# Shaping a nanobody against YjcQ

Our target is the YjcQ protein from Bacillota: MKLISLSEKLLKYMVTEYKKTGKEVFTFEKIQNELPEIEEHFLNKSLFKLKSDGLIKIFEADNIAYTSTLLPQAIIHVEENTLLKKGYTAIKEIKSLLV

Our starting binder is this nanobody: QVQLVETGGGLVQPGGSLRLSCTASGFTFSGFRMRWVRQAPGKGLEWLSGITSSGRVTTYADSVKGRFTISRDNAKNTLYLQMNSLQPDDTAVYFCAARKFFYDSSGYPTNLQEYWGQGTQVTVSS

The predicted pose of the binder on its target:
Amino acid sequence: MKLISLSEKLLKYMVTEYKKTGKEVFTFEKIQNELPEIEEHFLNKSLFKLKSDGLIKIFEADNIAYTSTLLPQAIIHVEENTLLKKGYTAIKEIKSLLV
Amino acid sequence: QVQLVETGGGLVQPGGSLRLSCTASGFTFSGFRMRWVRQAPGKGLEWLSGITSSGRVTTYADSVKGRFTISRDNAKNTLYLQMNSLQPDDTAVYFCAARKFFYDSSGYPTNLQEYWGQGTQVTVSS
């Protein structure tokens, strides 16, 4: 799985958990336990990519992401991507009906 | 009693190699992230490398990346630093440190538990 795809999967997981629980802060260990399929090295890289994209804050020591905090723009980012996918699908279906 | 004991320091020629060990007792070693830090004569502490409790994520300062390798053996309660291509400016006292953060139910850090070793001298000289 590529880093970009993994970062998007990770962000969607965190936003989904936030909507369920109201908790915007995630420890590295909690994410590992909930997403055991993500290799630990790639998890760390993906979290730093999300920080670089301005979507989370990281409490870091020794270049390891101990905790991650969702920023409001992360929720908007995930919701806008969902709306764009639905809008594109709807436009495509309308165009096929007109032809 | 908590102890971290570094061994394996000594005198080595430029270009040489050393392997440092840090043996832990008195706490659950496998629950702690570990790091190596050094202090050159007359200078402050310099962080070198960190490793997760499982040992699967390693990180390095640019000054040692490619020359130093951190590893751990949780069954032996031991942390390692393999040092290759040593240069005179690697001369320092080398310390291992263990750290663990504690979190509240919301995931916010509330406490830090940190232990330090006594250090081992590494001297790189012609």
């Amino acid at each position: 799985m590529k880093l970009i795809s993994l970062s998007e999967k990770l962000l969607k997981y965190m936003v989904t958990e936030y909507k369920k629980t109201g908790k915007e802060v995630f420890t590295f260990e909690k994410i590992q336990n909930e997403l055991p399929e993500i290799e630990e090295h790639f998890l760390n890289k993906s979290l730093f990519k999300l920080k670089s994209d301005g979507l989370i804050k990281i409490f870091e020591a020794d270049n390891i992401a101990y905790t991650s905090t969702l920023l409001p723009q992360a929720i908007i980012h995930v919701e806008e991507n969902t709306l764009l996918k639905k809008g594109y699908t709807a436009i495509k279906e309308i165009k096929s009906l007109l032809v | 009693q908590v102890q971290l004991v570094e061994t394996g320091g000594g005198l080595v020629q430029p270009g040489g190699s050393l392997r440092l060990s840090c043996t832990a007792s008195g706490f659950t070693f496998s629950g702690f992230r570990m790091r190596w830090v050094r202090q050159a004569p007359g200078k402050g502490l310099e962080w070198l490398s960190g490793i997760t409790s499982s040992g699967r994520v390693t990180t390095y300062a640019d000054s040692v990346k490619g020359r130093f390798t951190i590893s751990r053996d949780n069954a032996k309660n031991t942390l390692y630093l393999q040092m290759n291509s040593l240069q005179p400016d690697d001369t320092a006292v080398y310390f291992c440190a263990a750290r663990k953060f504690f979190y509240d139910s919301s995931g916010y850090p509330t406490n830090l538990q940190e232990y330090w070793g006594q250090g081992t001298q590494v001297t790189v000289s012609s």

The site combines a target strand surface, including Val25, Thr27, Phe59, Ile64 and Tyr66, with a loop carrying Asp62 and helical residues such as Lys30, Glu40, His41 and Asn44. Every structure and outcome we discuss is a computer prediction, not a measurement.

Numbering runs sequentially along each chain, without an antibody scheme. Mutations are always in the binder, and each variant is built on and compared with the best design so far, the incumbent.

## The binding loops across the site

We begin with Arg33→Asp + Ser54→Arg + Val57→Lys. In CDR1, Arg33 forms a salt bridge with target Glu29 and rests against target Tyr66. In CDR2, Ser54 hydrogen-bonds to target Glu40, while Val57 meets target Glu40 and Asn44. The variant underperforms in silico and yields no reliable pose. Adding positive charge near a glutamate is apparently not enough in this combination.

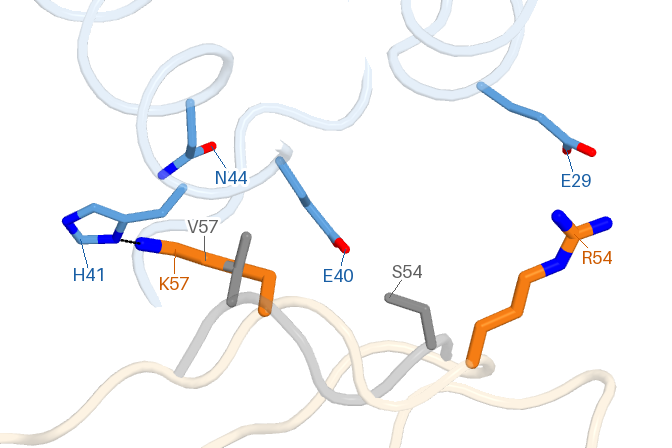
Val57→Lys and Ser54→Arg near target Glu29, Glu40, His41 and Asn44, with old side chains gray, new ones orange and target residues blue. Here and below, any dashes link polar atoms that lie close in one sampled model; a bond that most other predictions lack is treated as absent in the text.

Ser106→Tyr enlarges a CDR3 residue that only grazes target Lys23 and Val25. Predicted affinity is lower. With no dependable structure, the contacts cannot tell us why.

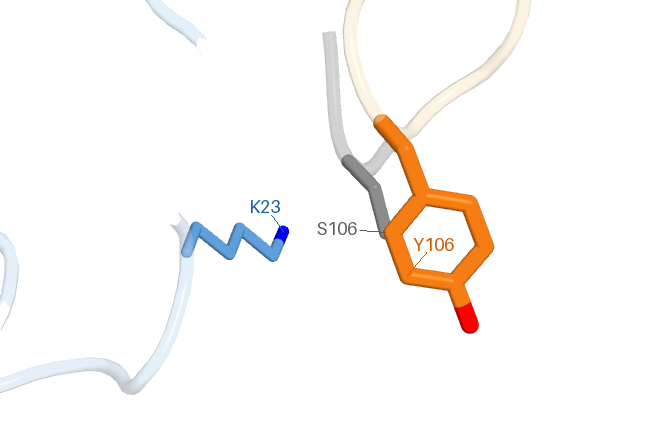
Ser106→Tyr beside target Lys23.

Now take Gly50→Met + Thr59→Tyr + Phe101→Asp. In CDR2, Gly50 brushes target Asp62, while Thr59 hydrogen-bonds to that residue's backbone and touches target Asn63. In CDR3, Phe101 lies against target Phe59 and Tyr66. The combination is predicted to impair binding. Its placement is uncertain, but crowding the loop or putting a charge against aromatic rings could be responsible.

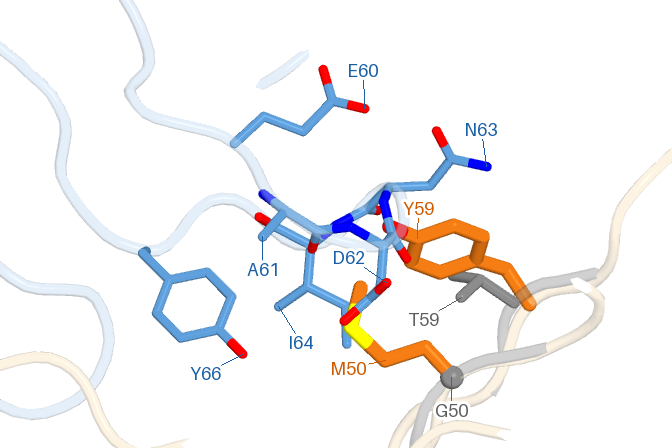
Thr59→Tyr and Gly50→Met, overlaid on the earlier pose, near target Asp62, Asn63 and Ile64.

Asn111→Gly removes a CDR3 side chain that has no consistent contact with the target. This variant is expected to be a weaker binder. No convincing complex emerges; perhaps glycine makes the loop too flexible.

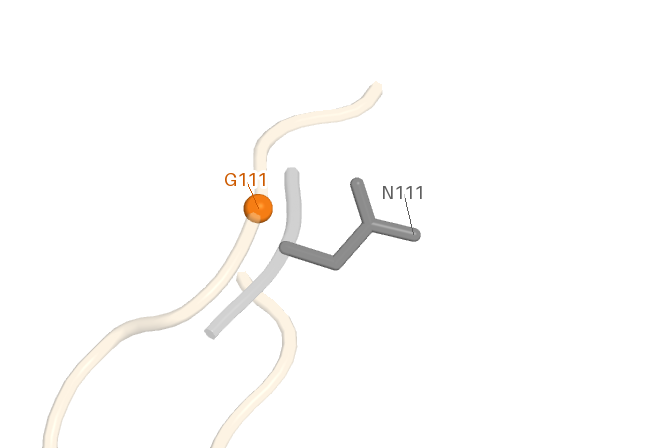
Asn111→Gly, with no target residue near enough to draw.

Consider Ser54→Asn + Phe101→Ile + Tyr108→Met. Ser54 bonds to target Glu40, Phe101 covers the target's aromatic pair, and Tyr108 in CDR3 hydrogen-bonds to target Glu24 while touching target Val25. Predicted affinity falls. The pose is unresolved, though giving up two aromatic rings may cost useful packing.

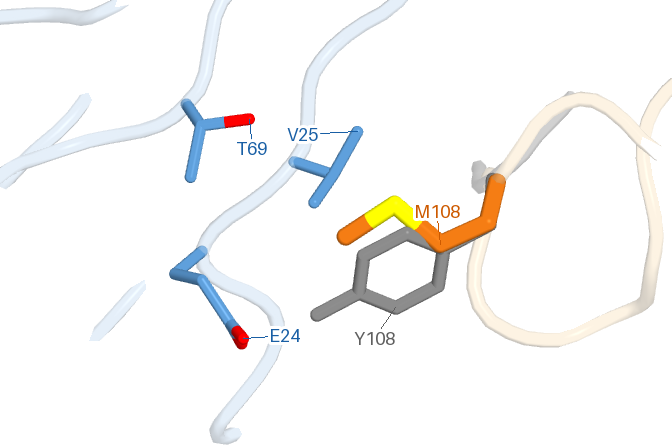
Tyr108→Met, overlaid on the earlier pose, near target Glu24, Val25 and Thr69.

## The target helix at Glu40 and the surrounding contacts

Next comes Arg35→Lys + Val57→Leu + Gly107→Asp. Arg35 in CDR1 forms a salt bridge with target Asp62, Val57 sits against the helix, and Gly107 in CDR3 skims target Val25, Thr27 and Thr67. The variant outperforms the start in silico by a wide margin and becomes the incumbent.

Leu57 adds target His41 and Ile64 to valine's contacts. Asp107 settles against target Val25 and Thr27 and pairs with target Lys30, while Lys35 still touches target Asp62 but loses the salt bridge. Binder Arg33, Thr59 and Arg99 also gain contacts. Fuller packing and the new charge pair are plausible contributors, though this variant cannot separate them.

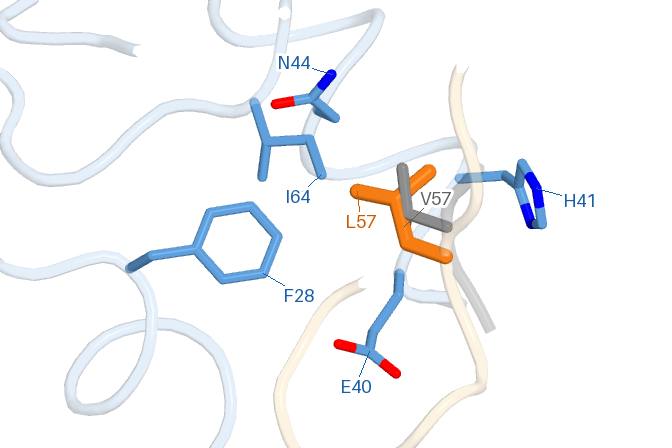
Val57→Leu among target Phe28, Glu40, His41, Asn44 and Ile64.

Ser54→Val + Leu57→Pro + Tyr108→Met replaces the hydroxyls that bond to target Glu40 and Glu24, along with the leucine against the helix. Predicted affinity is far lower, and there is no trustworthy pose. Neither valine nor methionine can donate a side-chain hydrogen bond, and proline may distort CDR2.

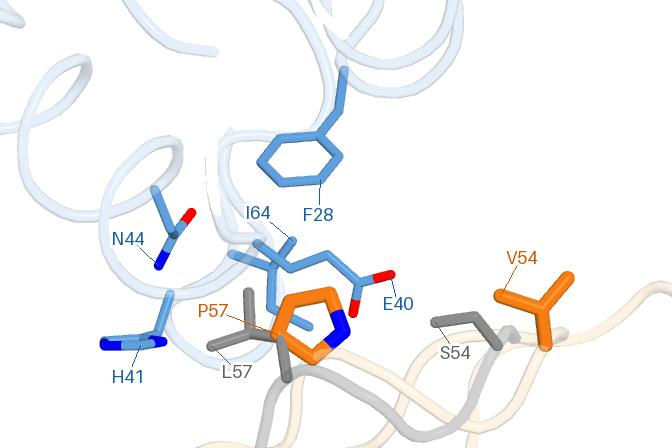
Leu57→Pro and Ser54→Val near target Glu40, His41, Asn44 and Ile64.

Ser54→Lys, on its own, puts a positive charge where serine bonds to target Glu40. It is predicted to impair binding severely. The lysine makes no lasting target contact, so its long, charged side chain probably fits this spot poorly. A nearby opposite charge does not guarantee a salt bridge.

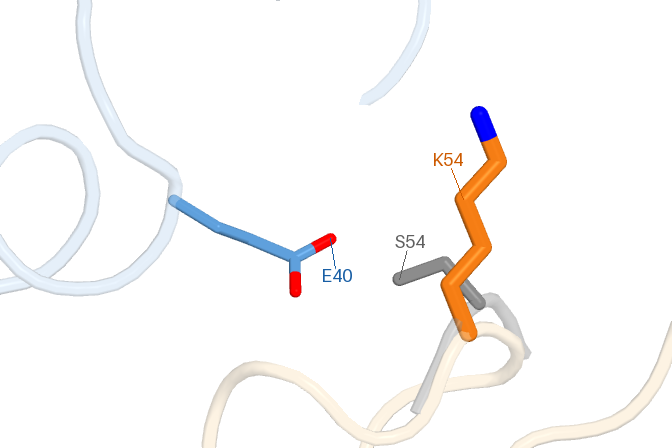
Ser54→Lys beside target Glu40.

In Leu57→His + Arg99→Tyr + Pro109→Phe, the helix-facing leucine changes with two CDR3 residues: Arg99, which leans on target Tyr66, and Pro109, which meets target Phe59. The variant underperforms badly in silico and cannot be placed reliably. Lost leucine packing or a reshaped CDR3 might explain it, but we cannot blame any one mutation.

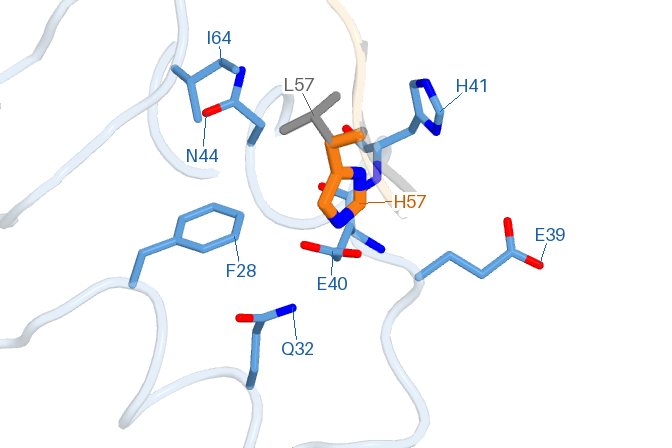
Leu57→His, overlaid on the earlier pose, near target Glu40, His41, Asn44 and Ile64.

Then we have Arg33→Lys + Leu57→Ile + Ser106→Asn. Arg33 contacts target Glu29 and Tyr66 and bonds to the backbone of target Ile64 and Ala65. Leu57 lies on the helix, and Ser106 at the rim by target Lys23. We get a much weaker predicted binder, without a clear pose. Shape may matter here: isoleucine branches nearer the backbone than leucine, and lysine lacks arginine's flat, hydrogen-bonding tip.

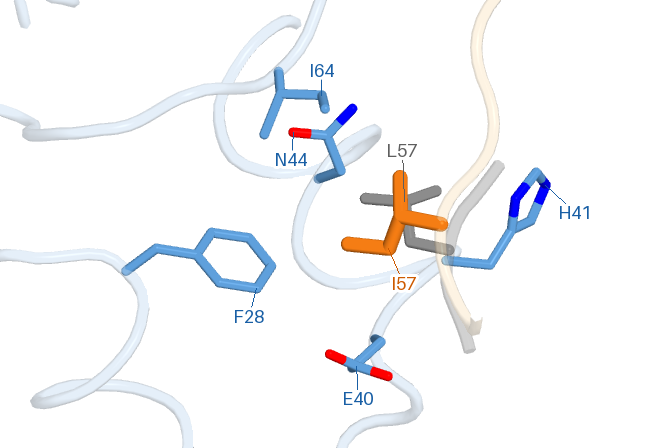
Leu57→Ile among target Phe28, Glu40, His41, Asn44 and Ile64.

Lys35→Arg + Leu57→Thr + Asp107→Gly changes the residues facing target Asp62, the helix and target Lys30, respectively. Predicted affinity is about level, so the incumbent stays.

Arg35 regains its salt bridge, while Gly107 gives up the aspartate's. Thr57 hydrogen-bonds to target Glu40 and the backbone of target His41, and also touches target Asn44 and Ile64. Notice that this sequence differs from the start only by Val57→Thr, yet matches the incumbent. Position 57 alone can therefore deliver a substantial predicted gain.

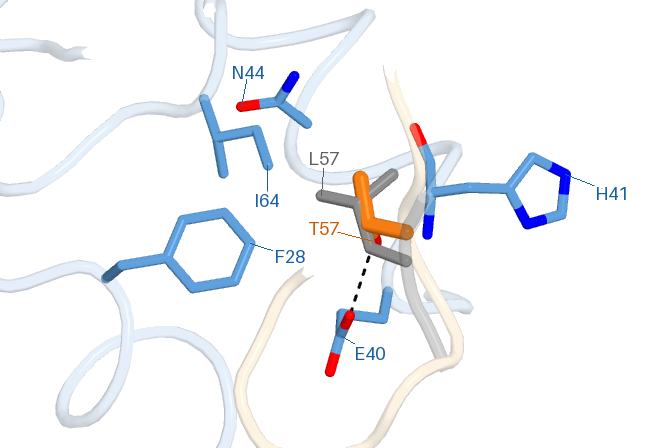
Leu57→Thr among target Phe28, Glu40, His41, Asn44 and Ile64.

## The target's Lys23 rim, and the helix again

Ser106→Tyr now goes onto the incumbent, where serine still scarcely reaches target Lys23 and Val25. Predicted binding is essentially unchanged, and the mutation is not kept. The ring rests on target Lys23, a peripheral contact that seems to add little. The same mutation underperforms in the starting design, so background matters.

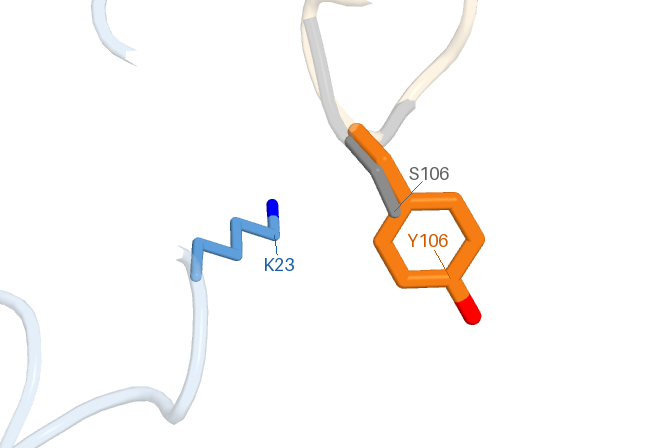
Ser106→Tyr next to target Lys23.

Arg33→Asn + Leu57→Val + Ser106→Gly alters that rim serine, the leucine on the helix and the partner of target Glu29. Predicted affinity drops sharply. Asn33 engages only target Tyr66, Val57 no longer reaches target His41 or Ile64, and Gly106 just brushes target Val25. Binder Thr59 and Arg99 lose packing too. Returning to valine is a likely contributor, although it is not isolated here.

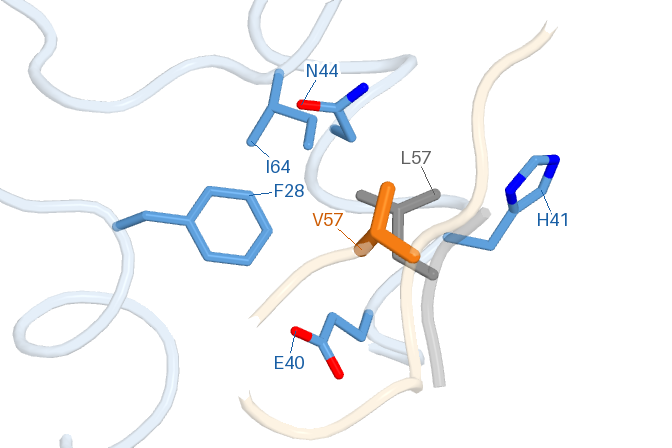
Leu57→Val among target Phe28, Glu40, His41, Asn44 and Ile64.

## The target's Asp62 loop and aromatic patch

Lys35→Arg changes only the residue that touches target Asp62 without forming a salt bridge. The mutation is predicted to improve binding, and we carry it forward. The bridge returns, although binder Arg56 loses some packing against target Glu40. Arginine's longer reach and forked tip probably suit this carboxylate better.

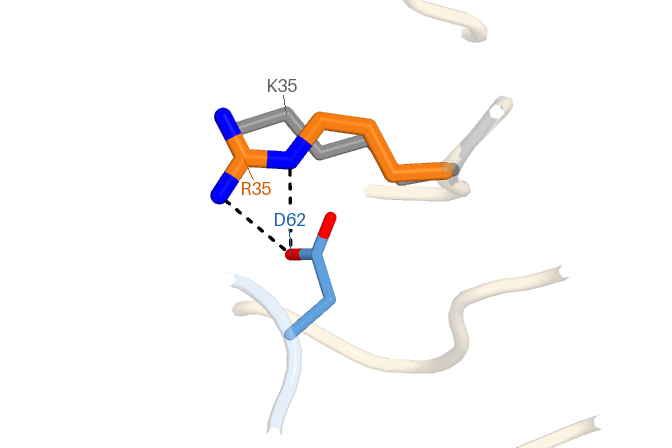
Lys35→Arg beside target Asp62.

With Arg35→Ala + Gly50→Glu + Phe101→Asp, we change that arginine, the glycine beside target Asp62, and the ring on target Phe59 and Tyr66. The variant is expected to be a far weaker binder. No credible pose results, but removing a salt bridge and bringing acids toward an acidic loop could well be costly.

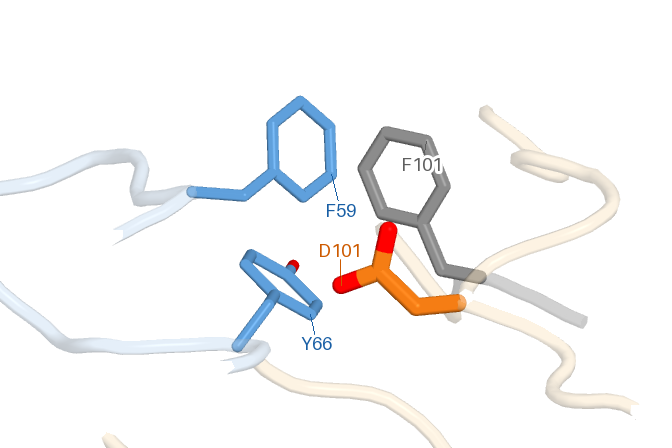
Phe101→Asp, overlaid on the earlier pose, near target Phe59 and Tyr66.

Now consider Arg33→Ser + Arg99→Tyr + Ser106→Tyr. Arg33 holds its bridge to target Glu29 and its backbone bonds, Arg99 here only grazes target Ala61 and Tyr66, and Ser106 skims the rim. This variant outperforms the incumbent in silico and replaces it.

Tyr99 fits against target Ala61, Asp62 and Tyr66, hydrogen-bonding to the latter two. Ser33 bonds only to target Tyr66, and Tyr106 hardly engages. CDR2 contacts shift as well: Leu57 reaches target Phe28 and the Thr58 backbone bonds to target His41, while Thr52 and Ser54 lose their bonds to target Glu40. A small serine may leave room for Tyr99, but the three mutations share the credit.

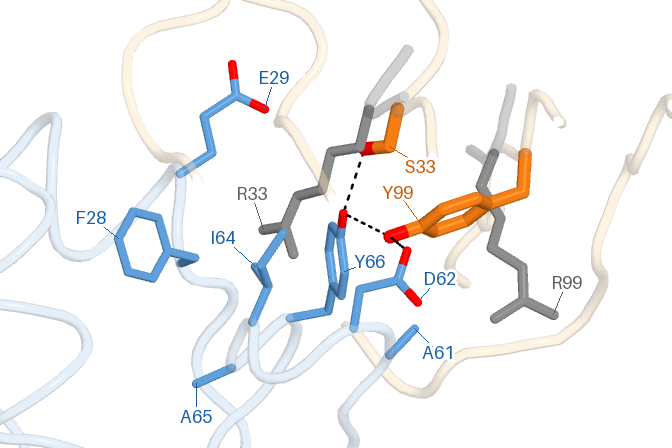
Arg99→Tyr and Arg33→Ser near target Glu29, Ala61, Asp62 and Tyr66.

Tyr99→Trp enlarges the ring that sits against target Ala61, Asp62 and Tyr66. Predicted affinity is much lower. Tryptophan keeps the contacts with target Tyr66 and still touches target Asp62, but loses the hydrogen bond to that aspartate and the packing against target Ala61. Binder Asp107 also loses packing against target Lys30. The site seems to favor tyrosine's size and hydroxyl.

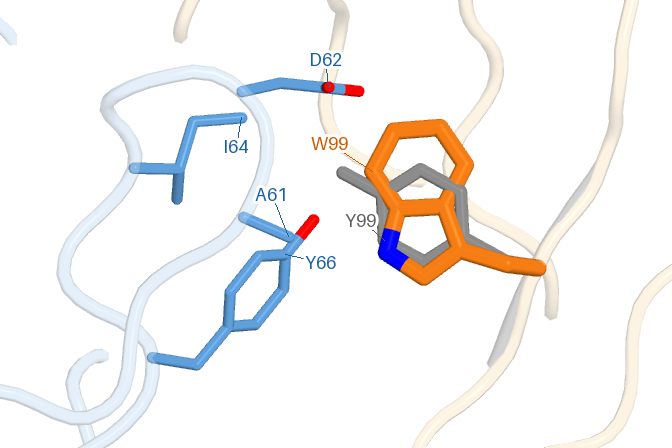
Tyr99→Trp among target Ala61, Asp62, Ile64 and Tyr66.

Gly50→Lys + Tyr106→Gln + Pro109→Ser changes two light contacts, at target Asp62 and the rim, plus the proline against target Phe59. The variant underperforms heavily in silico, and its pose is uncertain. Lysine may crowd the target loop despite its complementary charge, and losing proline may loosen CDR3.

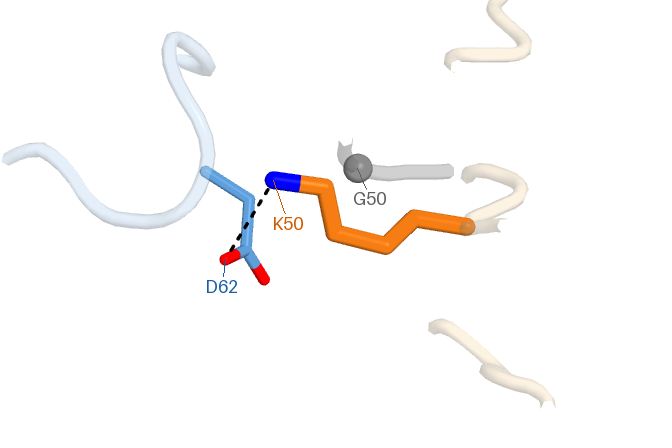
Gly50→Lys beside target Asp62.

## The whole interface

The best design overall carries Arg33→Ser + Val57→Leu + Arg99→Tyr + Ser106→Tyr + Gly107→Asp, and its predicted affinity is far higher than the start's. Here is its sequence: QVQLVETGGGLVQPGGSLRLSCTASGFTFSGFSMRWVRQAPGKGLEWLSGITSSGRLTTYADSVKGRFTISRDNAKNTLYLQMNSLQPDDTAVYFCAAYKFFYDSYDYPTNLQEYWGQGTQVTVSS

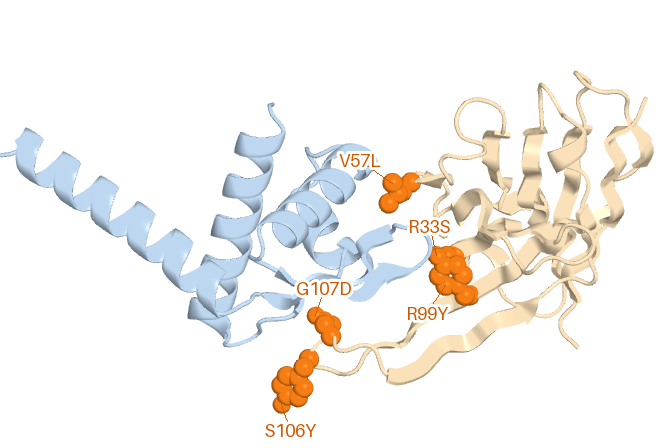
The final complex, with the target pale blue, the binder pale orange and side chains that differ from the start as orange spheres.

So what does this target want? At its helix, the predictions favor a residue at binder position 57 that reaches target His41 and Ile64: leucine does so by packing, and threonine adds hydrogen bonds. At target Asp62, they favor arginine over lysine at binder position 35, and tyrosine over tryptophan at 99, here accompanied by a small Ser33. Binder Trp47 and Thr59 also hydrogen-bond to that loop, and Arg56 pairs with target Glu40.

Across the target's strands, the favored design lays binder Phe101, Tyr103, Tyr108 and Pro109, with Asp107 pairing with target Lys30, although none of these is tested alone. Binder position 106 adds little direct contact.

The predictions argue against lysine at binder position 54 and, in the starting design, glycine at 111. More tentatively, because the evidence comes from combined mutations, they disfavor large side chains at 50 and the loss of the rings at 101, 108 and 109. They favor charge where the side chain's shape lets it meet its partner.